Researcher: The target is a zinc finger protein from Actinomycetes, possibly just one domain of it, and the binder is a 78-residue minibinder.

Target: MADSRAPSHPQRWRKVSTWETVQVEDRRMCASCRTVVRSYTYRFHPADSPFYERCVWLSWCSGCRVYTGAMVNVPRDQVLPDALASLRPEERERLKASEIRLVEYLSSRPEDT

Starting binder: MSEEERRFLREMIEYLRFDLDFDEDELEEIRANLSGGNLRSLAEFLAVLSKMGFKLDEEQIREIAEYFKWYKRRYLGN

Structure prediction before any mutation:
Amino acid sequence: MADSRAPSHPQRWRKVSTWETVQVEDRRMCASCRTVVRSYTYRFHPADSPFYERCVWLSWCSGCRVYTGAMVNVPRDQVLPDALASLRPEERERLKASEIRLVEYLSSRPEDT
Amino acid sequence: MSEEERRFLREMIEYLRFDLDFDEDELEEIRANLSGGNLRSLAEFLAVLSKMGFKLDEEQIREIAEYFKWYKRRYLGN
């Protein structure tokens, strides 16, 4: 069988609304390819905003090259790891400007939960 | 564009992307229209969305209005 139309671009990500995952011990697994499903949650409102608890949750499967995102509520006192903490400001802004670039970057890094 | 406008634009883009499910092509078109100075007025912002064919329900408009109210209070001194 022929591969997809864009096999020369293995980093092409597809946004989906949902996909099936299964919980195995402490890990979420993609039901389709059994790759560990990773996630990242980040704040995008300033700390003095009444909307500070509204955060973005990203989740992806590197095996299927799919990701989703949703608005979630994270209590003000919960500290969220900043996966971009070591990056220069201009790189942080570049990644924050594009969900696909952000997911691509996070997927290429070791899981550091 | 000012630092405050840039920050508010980012907040609004995240809302559109993840709560209203706008795709990247739609968001780029919105960014282009907002670069013309429509960010400072709720009416102008909604006009941009309407012109692009997006229909918002009453709850969505109310939530966007709350973001603008906070932005004006926080960054424009009201």

What is the site like?

Modeller: It combines target strands bearing Tyr42, Arg54, Val56 and Leu58, a loop from Phe44 to Phe51, and a helical stretch around Glu99. The binder meets it mainly through its first and fourth helices. Everything said about binding comes from predictions, with structures and outcomes computed rather than measured.

Researcher: Each trial is compared with the parent, the best design so far. What does Tyr67Phe do in the binder's fourth helix?

Modeller: It is predicted to be very harmful. Tyr67 rests against the target's His45 and Phe51 and hydrogen-bonds to Arg54. Phenylalanine lacks the hydroxyl for that bond, and the variant cannot be placed reliably. This particular interface may have little to spare.

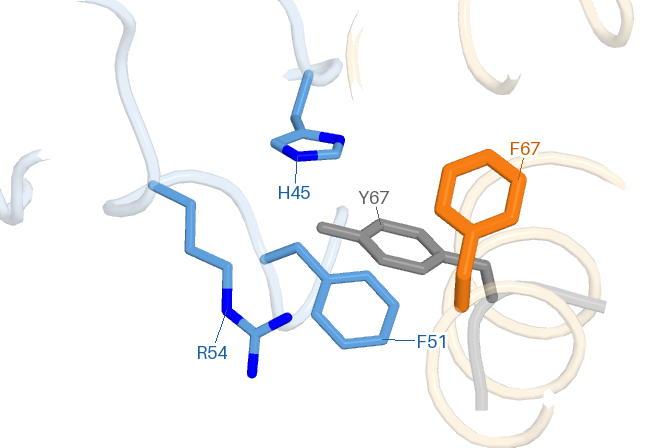
Tyr67Phe overlaid on the parent's pose near His45, Phe51 and Arg54, with the old side chain gray, the new one orange and target residues blue. Throughout, dashed lines are the polar contacts of just the one model drawn; the text follows the consensus of the predictions, so the two can differ.

Researcher: What about Glu24Lys together with Glu66His?

Modeller: The pair is expected to hurt. Glu24, in the second helix, sits near the target's like-charged Glu99, and Glu66, in the fourth, leans on its Phe51. Lysine might seem to relieve the repulsion, but no dependable pose emerges, and neither substitution can be blamed alone.

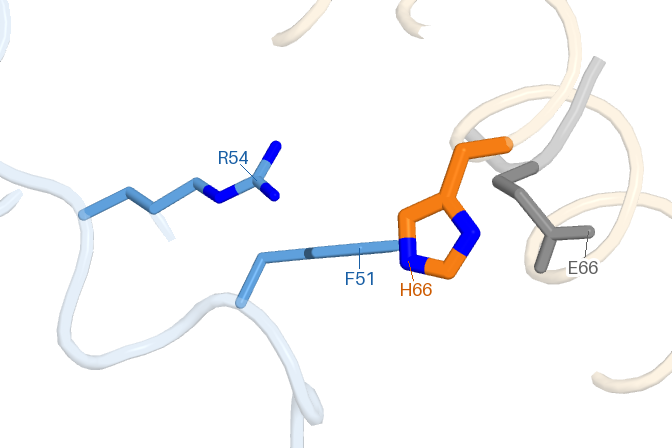
Glu66His beside the target's Phe51 and Arg54.

Researcher: And Arg7Gln, in the first helix?

Modeller: That is predicted to be helpful, and it becomes the parent. Arg7 has no lasting contact, whereas glutamine hydrogen-bonds to the backbone of the target's Phe44 and lies against Pro46. The shorter, neutral amide seems to suit this loop, although binder Glu66 loses its contact with Phe51.

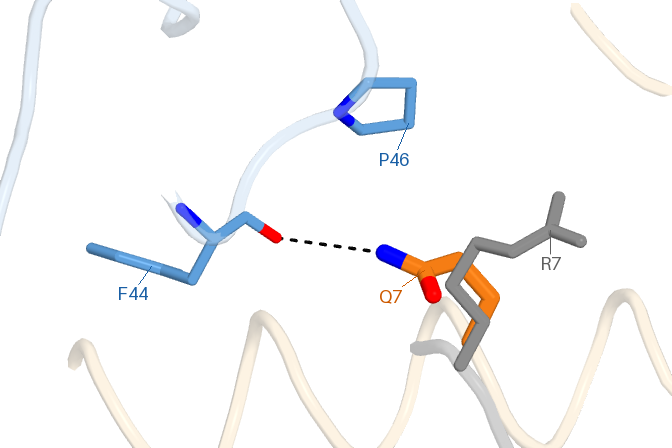
Arg7Gln with the target's Phe44 and Pro46.

Researcher: How does Arg17Glu fare alongside Glu24Arg?

Modeller: Together they are expected to hurt badly. Arg17, in the first helix, forms a salt bridge with the target's Glu99, while Glu24 is a like charge nearby. Swapping their charges leaves the pose uncertain. An acid at 17 could repel Glu99, but the effects are not separated.

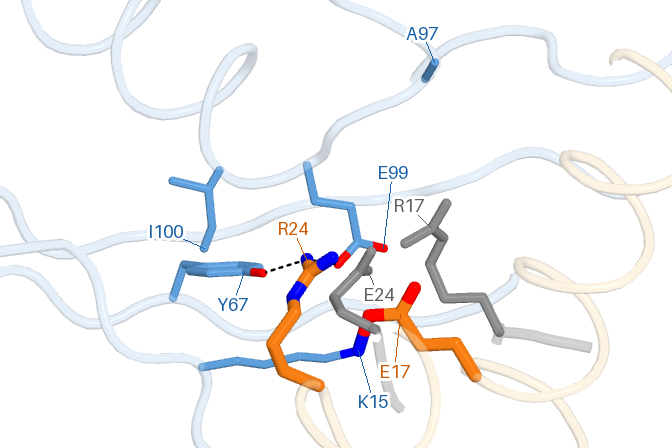
Arg17Glu and Glu24Arg near the target's Lys15, Ala97 and Glu99.

Researcher: What happens with Arg17Gly alone?

Modeller: This is predicted to be severely harmful, with no trustworthy placement of the binder. Glycine removes both the charge and the long side chain lying along the target's Glu99. It may also loosen the helix.

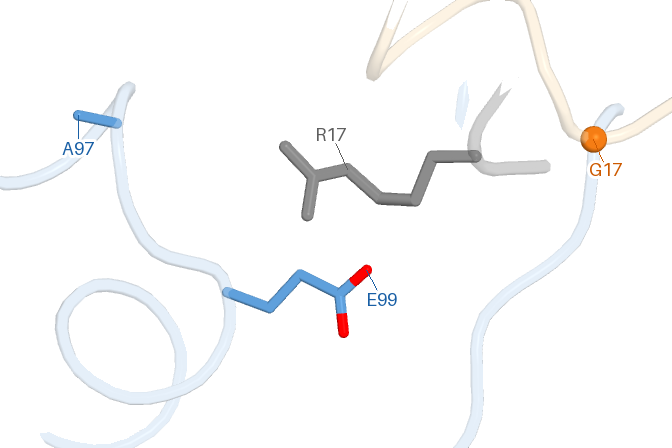
Arg17Gly overlaid on the parent's pose by the target's Ala97 and Glu99.

Researcher: How about Glu14Ser with Tyr67Trp?

Modeller: Expect the combination to hurt greatly. In the first helix, Glu14 hydrogen-bonds to the target's Tyr42 and touches Phe44, while Tyr67 meets its His45, Phe51 and Arg54. Serine may be too short or tryptophan too bulky, but without a reliable pose the cause stays open.

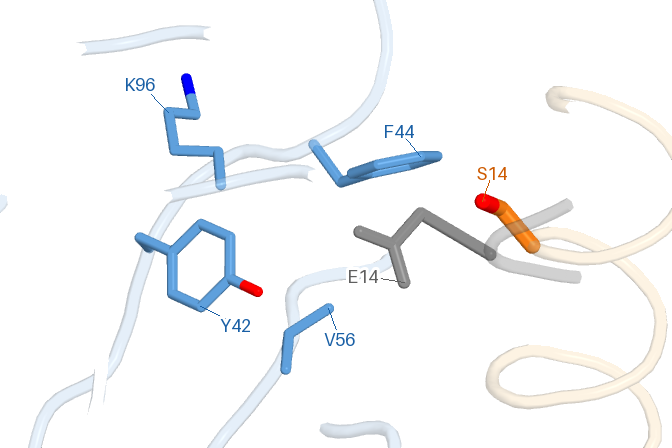
Glu14Ser among the target's Tyr42, Phe44, Val56 and Lys96.

Researcher: What does Gln7Ala do?

Modeller: It is predicted to be harmful. Alanine cannot make glutamine's bond to the backbone of target Phe44, and it loses touch with Pro46. Binder Glu11 also loses its contact with Phe44, and Arg17 its salt bridge to Glu99. Glutamine's benefit therefore seems to go beyond removing arginine.

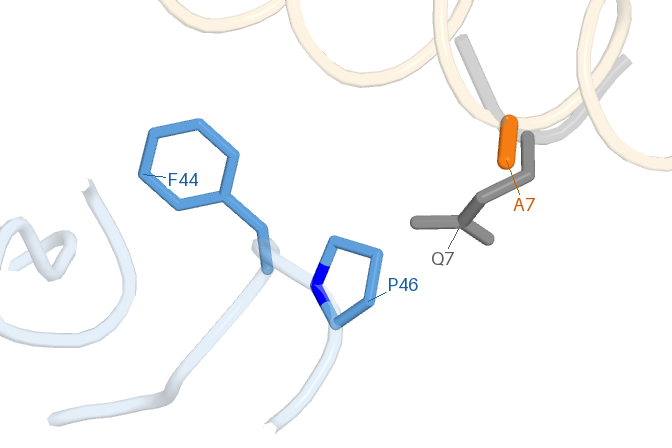
Gln7Ala near the target's Phe44 and Pro46.

Researcher: And Glu14Arg?

Modeller: Arginine here is expected to hurt a great deal. The parent's glutamate bonds to the target's Tyr42 and rests on Phe44, but the variant has no convincing pose. A long, positive side chain may fit poorly so close to the target's Lys96.

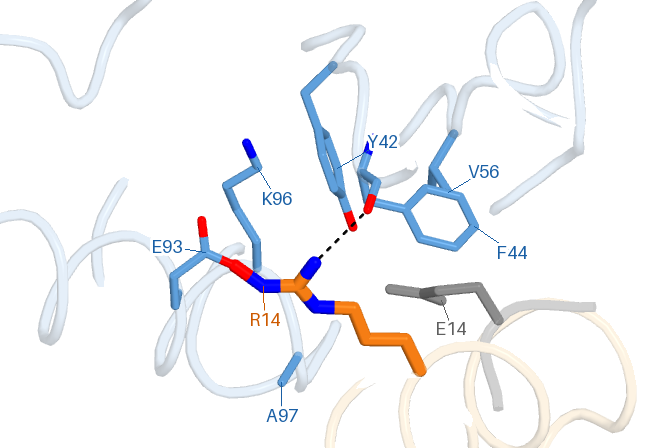
Glu14Arg with the target's Tyr42, Phe44 and Lys96.

Researcher: What comes of Phe18Tyr, in the first helix?

Modeller: It is predicted to be helpful and is carried forward. Phe18 nestles among the target's Val56, Leu58, Gly69, Ala70, Met71 and Glu99. Tyrosine keeps these neighbours except Leu58 and adds a hydrogen bond to Glu99, plausibly suiting a greasy patch with an acidic rim. Meanwhile, binder Arg17 loses its salt bridge, and Arg10 comes near the target's positive Lys96.

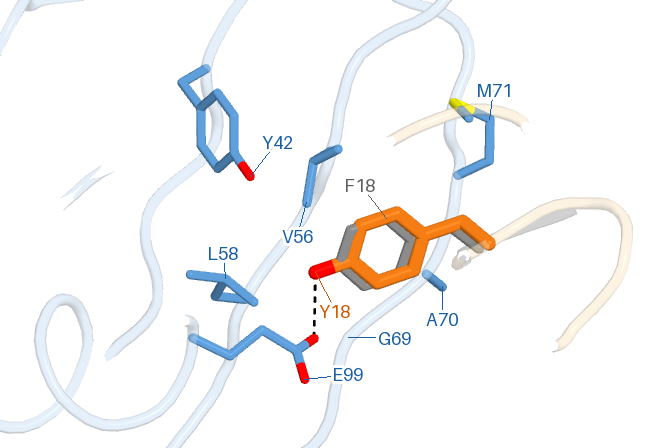
Phe18Tyr among the target's Val56, Leu58, Gly69, Met71 and Glu99.

Researcher: What about Arg17Gln on this parent?

Modeller: It is predicted to be very harmful. Like arginine, glutamine touches the target's Glu99, and it even adds a hydrogen bond. Binder Tyr18 regains Leu58, and Arg10 is no longer close to Lys96. These contacts do not explain the result, though arginine's length or charge may matter even without a salt bridge.

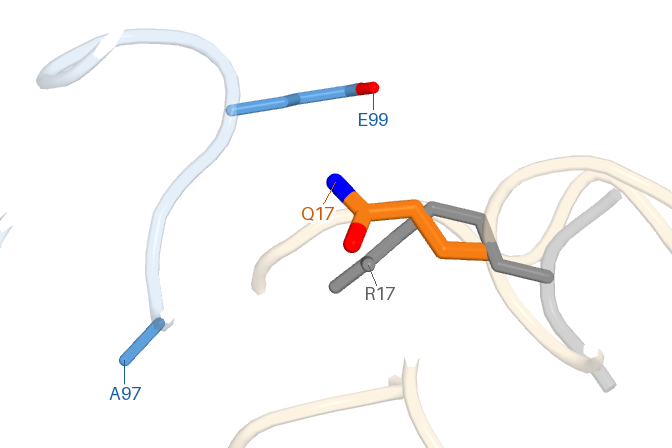
Arg17Gln beside the target's Ala97 and Glu99.

Researcher: How does Arg74Val turn out?

Modeller: It is expected to hurt. Arg74, in the fourth helix, lies against the target's Pro46 and Asp48 and forms a salt bridge with the aspartate. Valine holds no contact, probably because it has neither the reach nor the charge.

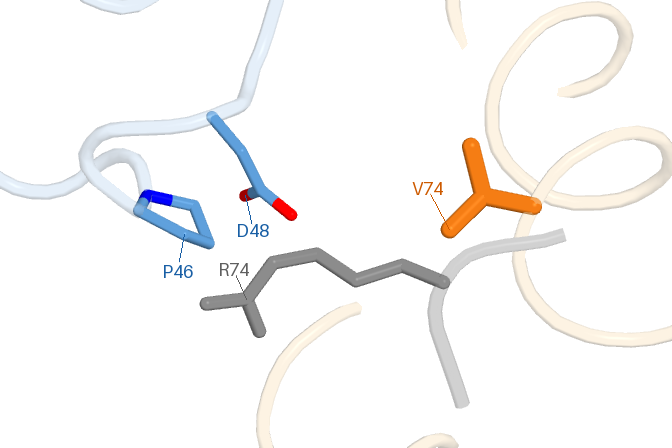
Arg74Val near the target's Pro46 and Asp48.

Researcher: And Arg6Gln, early in the first helix?

Modeller: That is predicted to be harmless, without being a gain, so the parent stays. Arg6 only grazes the target's Glu93, and glutamine makes no persistent contact, so there seems little to lose. Binder Glu66 settles against Phe51, to no evident benefit.

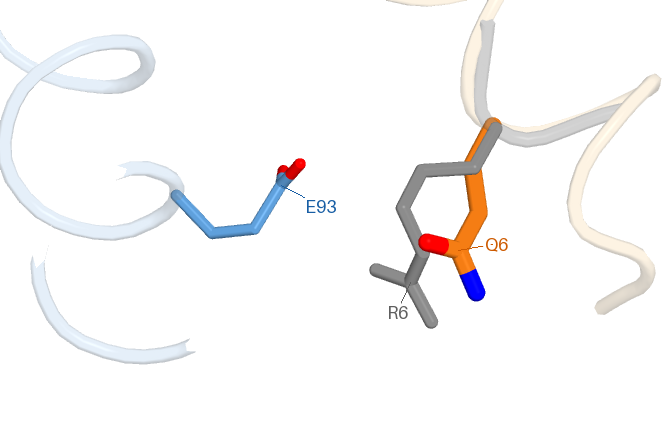
Arg6Gln near the target's Glu93.

Researcher: What does Glu66Gln change?

Modeller: It is expected neither to help nor to hurt, and is not kept. Both side chains merely brush the target's Phe51, which suggests the charge matters little here.

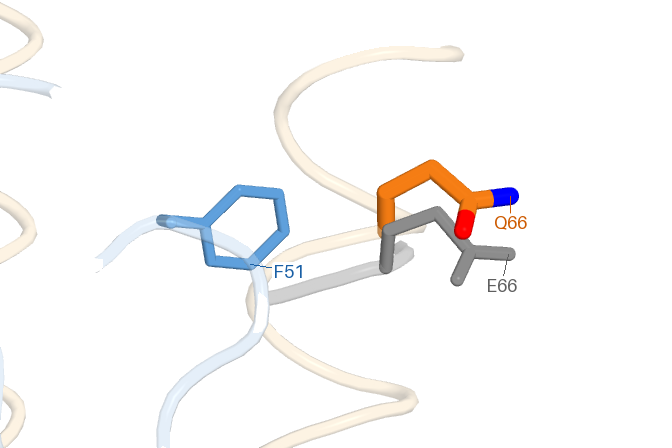
Glu66Gln beside the target's Phe51.

Researcher: How about Arg10Phe with Asp19Gln, both in the first helix?

Modeller: The pair is expected to help, and makes the new parent. Phenylalanine replaces a positive charge near the target's Lys96 with a ring lying against that lysine and Phe44. Position 19 only skims Met71 before and after. Binder Tyr18 also regains Leu58, and Tyr67 gains a hydrogen bond to His45. The contacts point toward Phe10, but neither substitution is tested alone.

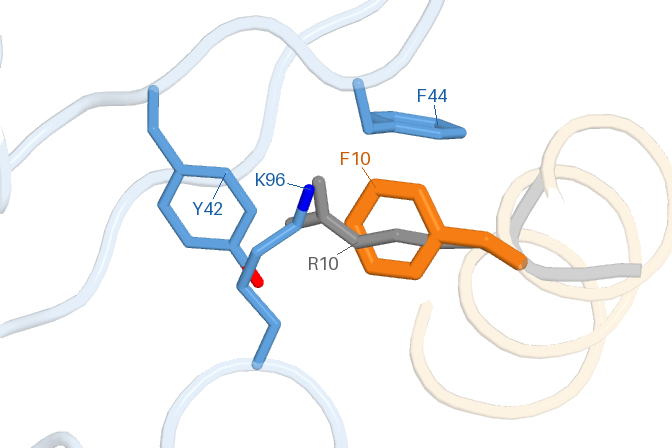
Arg10Phe with the target's Tyr42, Phe44 and Lys96.

Researcher: What happens with Glu14His?

Modeller: It is predicted to be harmless. Histidine preserves the hydrogen bond to the target's Tyr42 and the contact with Phe44, which may be why it is tolerated. It also leans on Tyr42 and bonds to the Lys96 backbone, while binder Arg17 bonds to the Ala97 backbone. These extras bring no clear gain, so Glu14 stays.

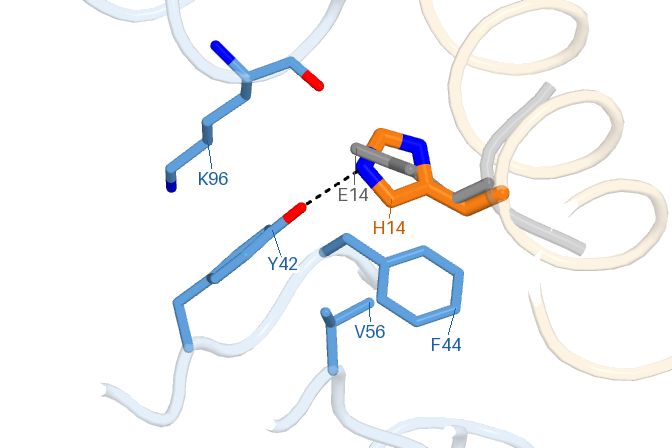
Glu14His among the target's Tyr42, Phe44, Val56 and Lys96.

Researcher: And Glu58Asp, in the fourth helix?

Modeller: This is expected to make no real difference, and the parent stands. Neither acid maintains contact with the target, so shortening the side chain presumably leaves the interface alone.

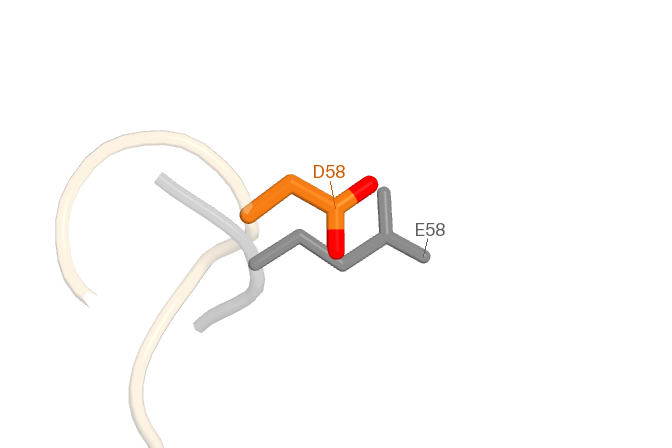
Glu58Asp, with no target residue close enough to be drawn.

Researcher: What about Trp70Ala, further along that helix?

Modeller: Removing the ring is predicted to be harmless, though it is not adopted. Tryptophan covers the target's Ser49 and Pro50. Alanine still touches Pro50, and binder Arg74 gains contact with Pro46, so the bulk appears dispensable.

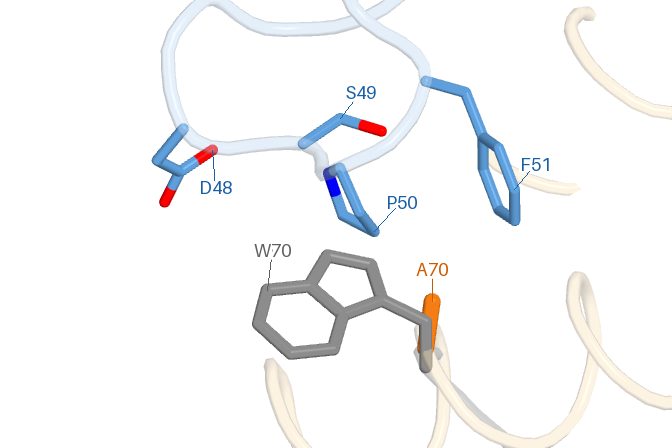
Trp70Ala by the target's Asp48, Ser49, Pro50 and Phe51.

Researcher: What does Tyr67Phe do on the present parent?

Modeller: Here it is predicted to be harmless, with no advantage to carry forward. Phenylalanine loses the hydrogen bonds to the target's His45 and Arg54 but stays against His45 and Phe51. The same substitution is predicted to be very harmful in the starting design, so perhaps the improved first helix now makes the hydroxyl expendable.

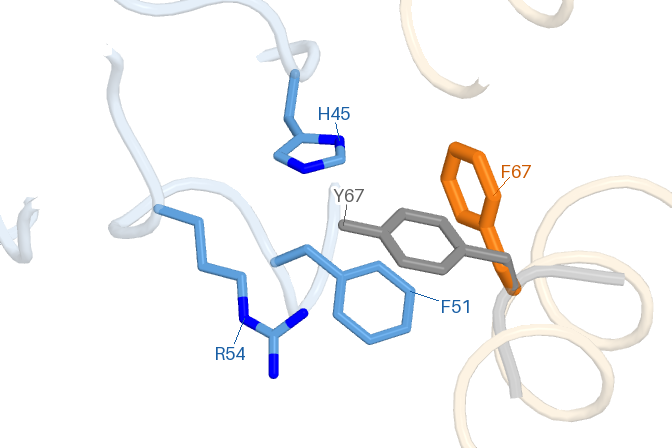
Tyr67Phe with the target's His45, Phe51 and Arg54.

Researcher: And Tyr18Lys?

Modeller: Lysine is expected to hurt severely. It trades tyrosine's hydrogen bond to the target's Glu99 for a salt bridge and still touches Val56, Gly69 and Met71, but loses Leu58 and Ala70. The charge pair apparently cannot replace a broad ring on this largely nonpolar patch.

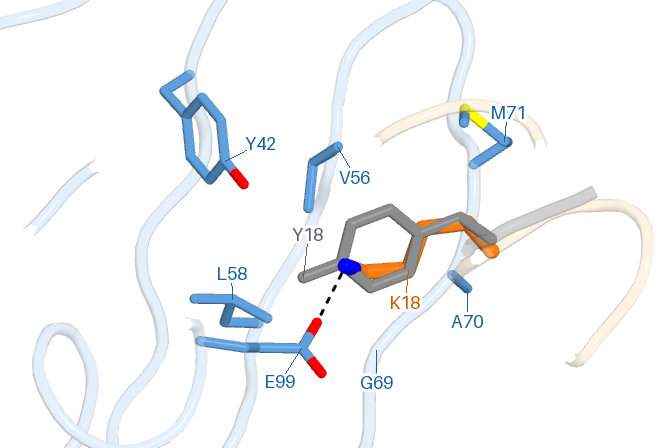
Tyr18Lys among the target's Val56, Leu58, Gly69, Met71 and Glu99.

Researcher: Which design is best overall?

Modeller: The one carrying Arg7Gln, Arg10Phe, Phe18Tyr and Asp19Gln. It has a confidently modelled interface and is predicted to be far better than the start.

Its sequence is: MSEEERQFLFEMIEYLRYQLDFDEDELEEIRANLSGGNLRSLAEFLAVLSKMGFKLDEEQIREIAEYFKWYKRRYLGN

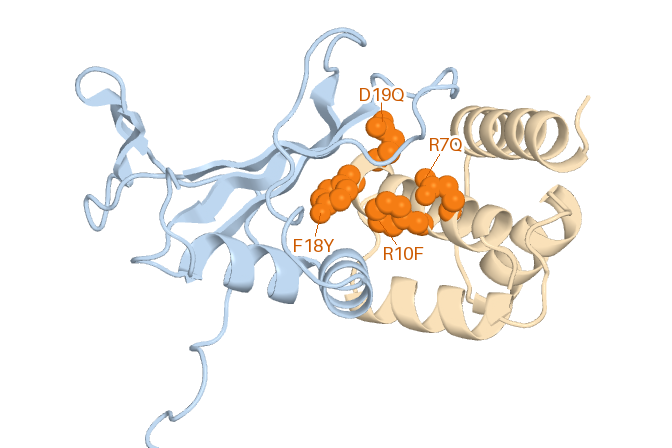
The whole final complex, with the target pale blue, the binder pale orange and side chains that differ from the start as orange spheres.

Researcher: What does this target want from a binder?

Modeller: In the first helix, the predictions favor glutamine at 7 for the backbone of target Phe44, and tyrosine at 18 to cover the patch around Val56 while bonding to Glu99. They favor arginine at 17, and glutamate or histidine at 14 to bond with target Tyr42. Phenylalanine at 10 appears to suit the target's Phe44 and Lys96, though its evidence is shared with Gln19.

In the fourth helix, they favor arginine over valine at 74, near target Asp48, and an aromatic ring at 67 against His45 and Phe51, with tyrosine the safer choice across parents. Binder Glu11 and Glu63 bond to the target's His45 and Arg54 respectively, but are untested. Binder positions 6, 58, 66 and 70 tolerate the single substitutions tried.

The predictions disfavor alanine at 7, arginine at 14, glycine or glutamine at 17, and lysine at 18, where even a new salt bridge does not make up for losing the ring.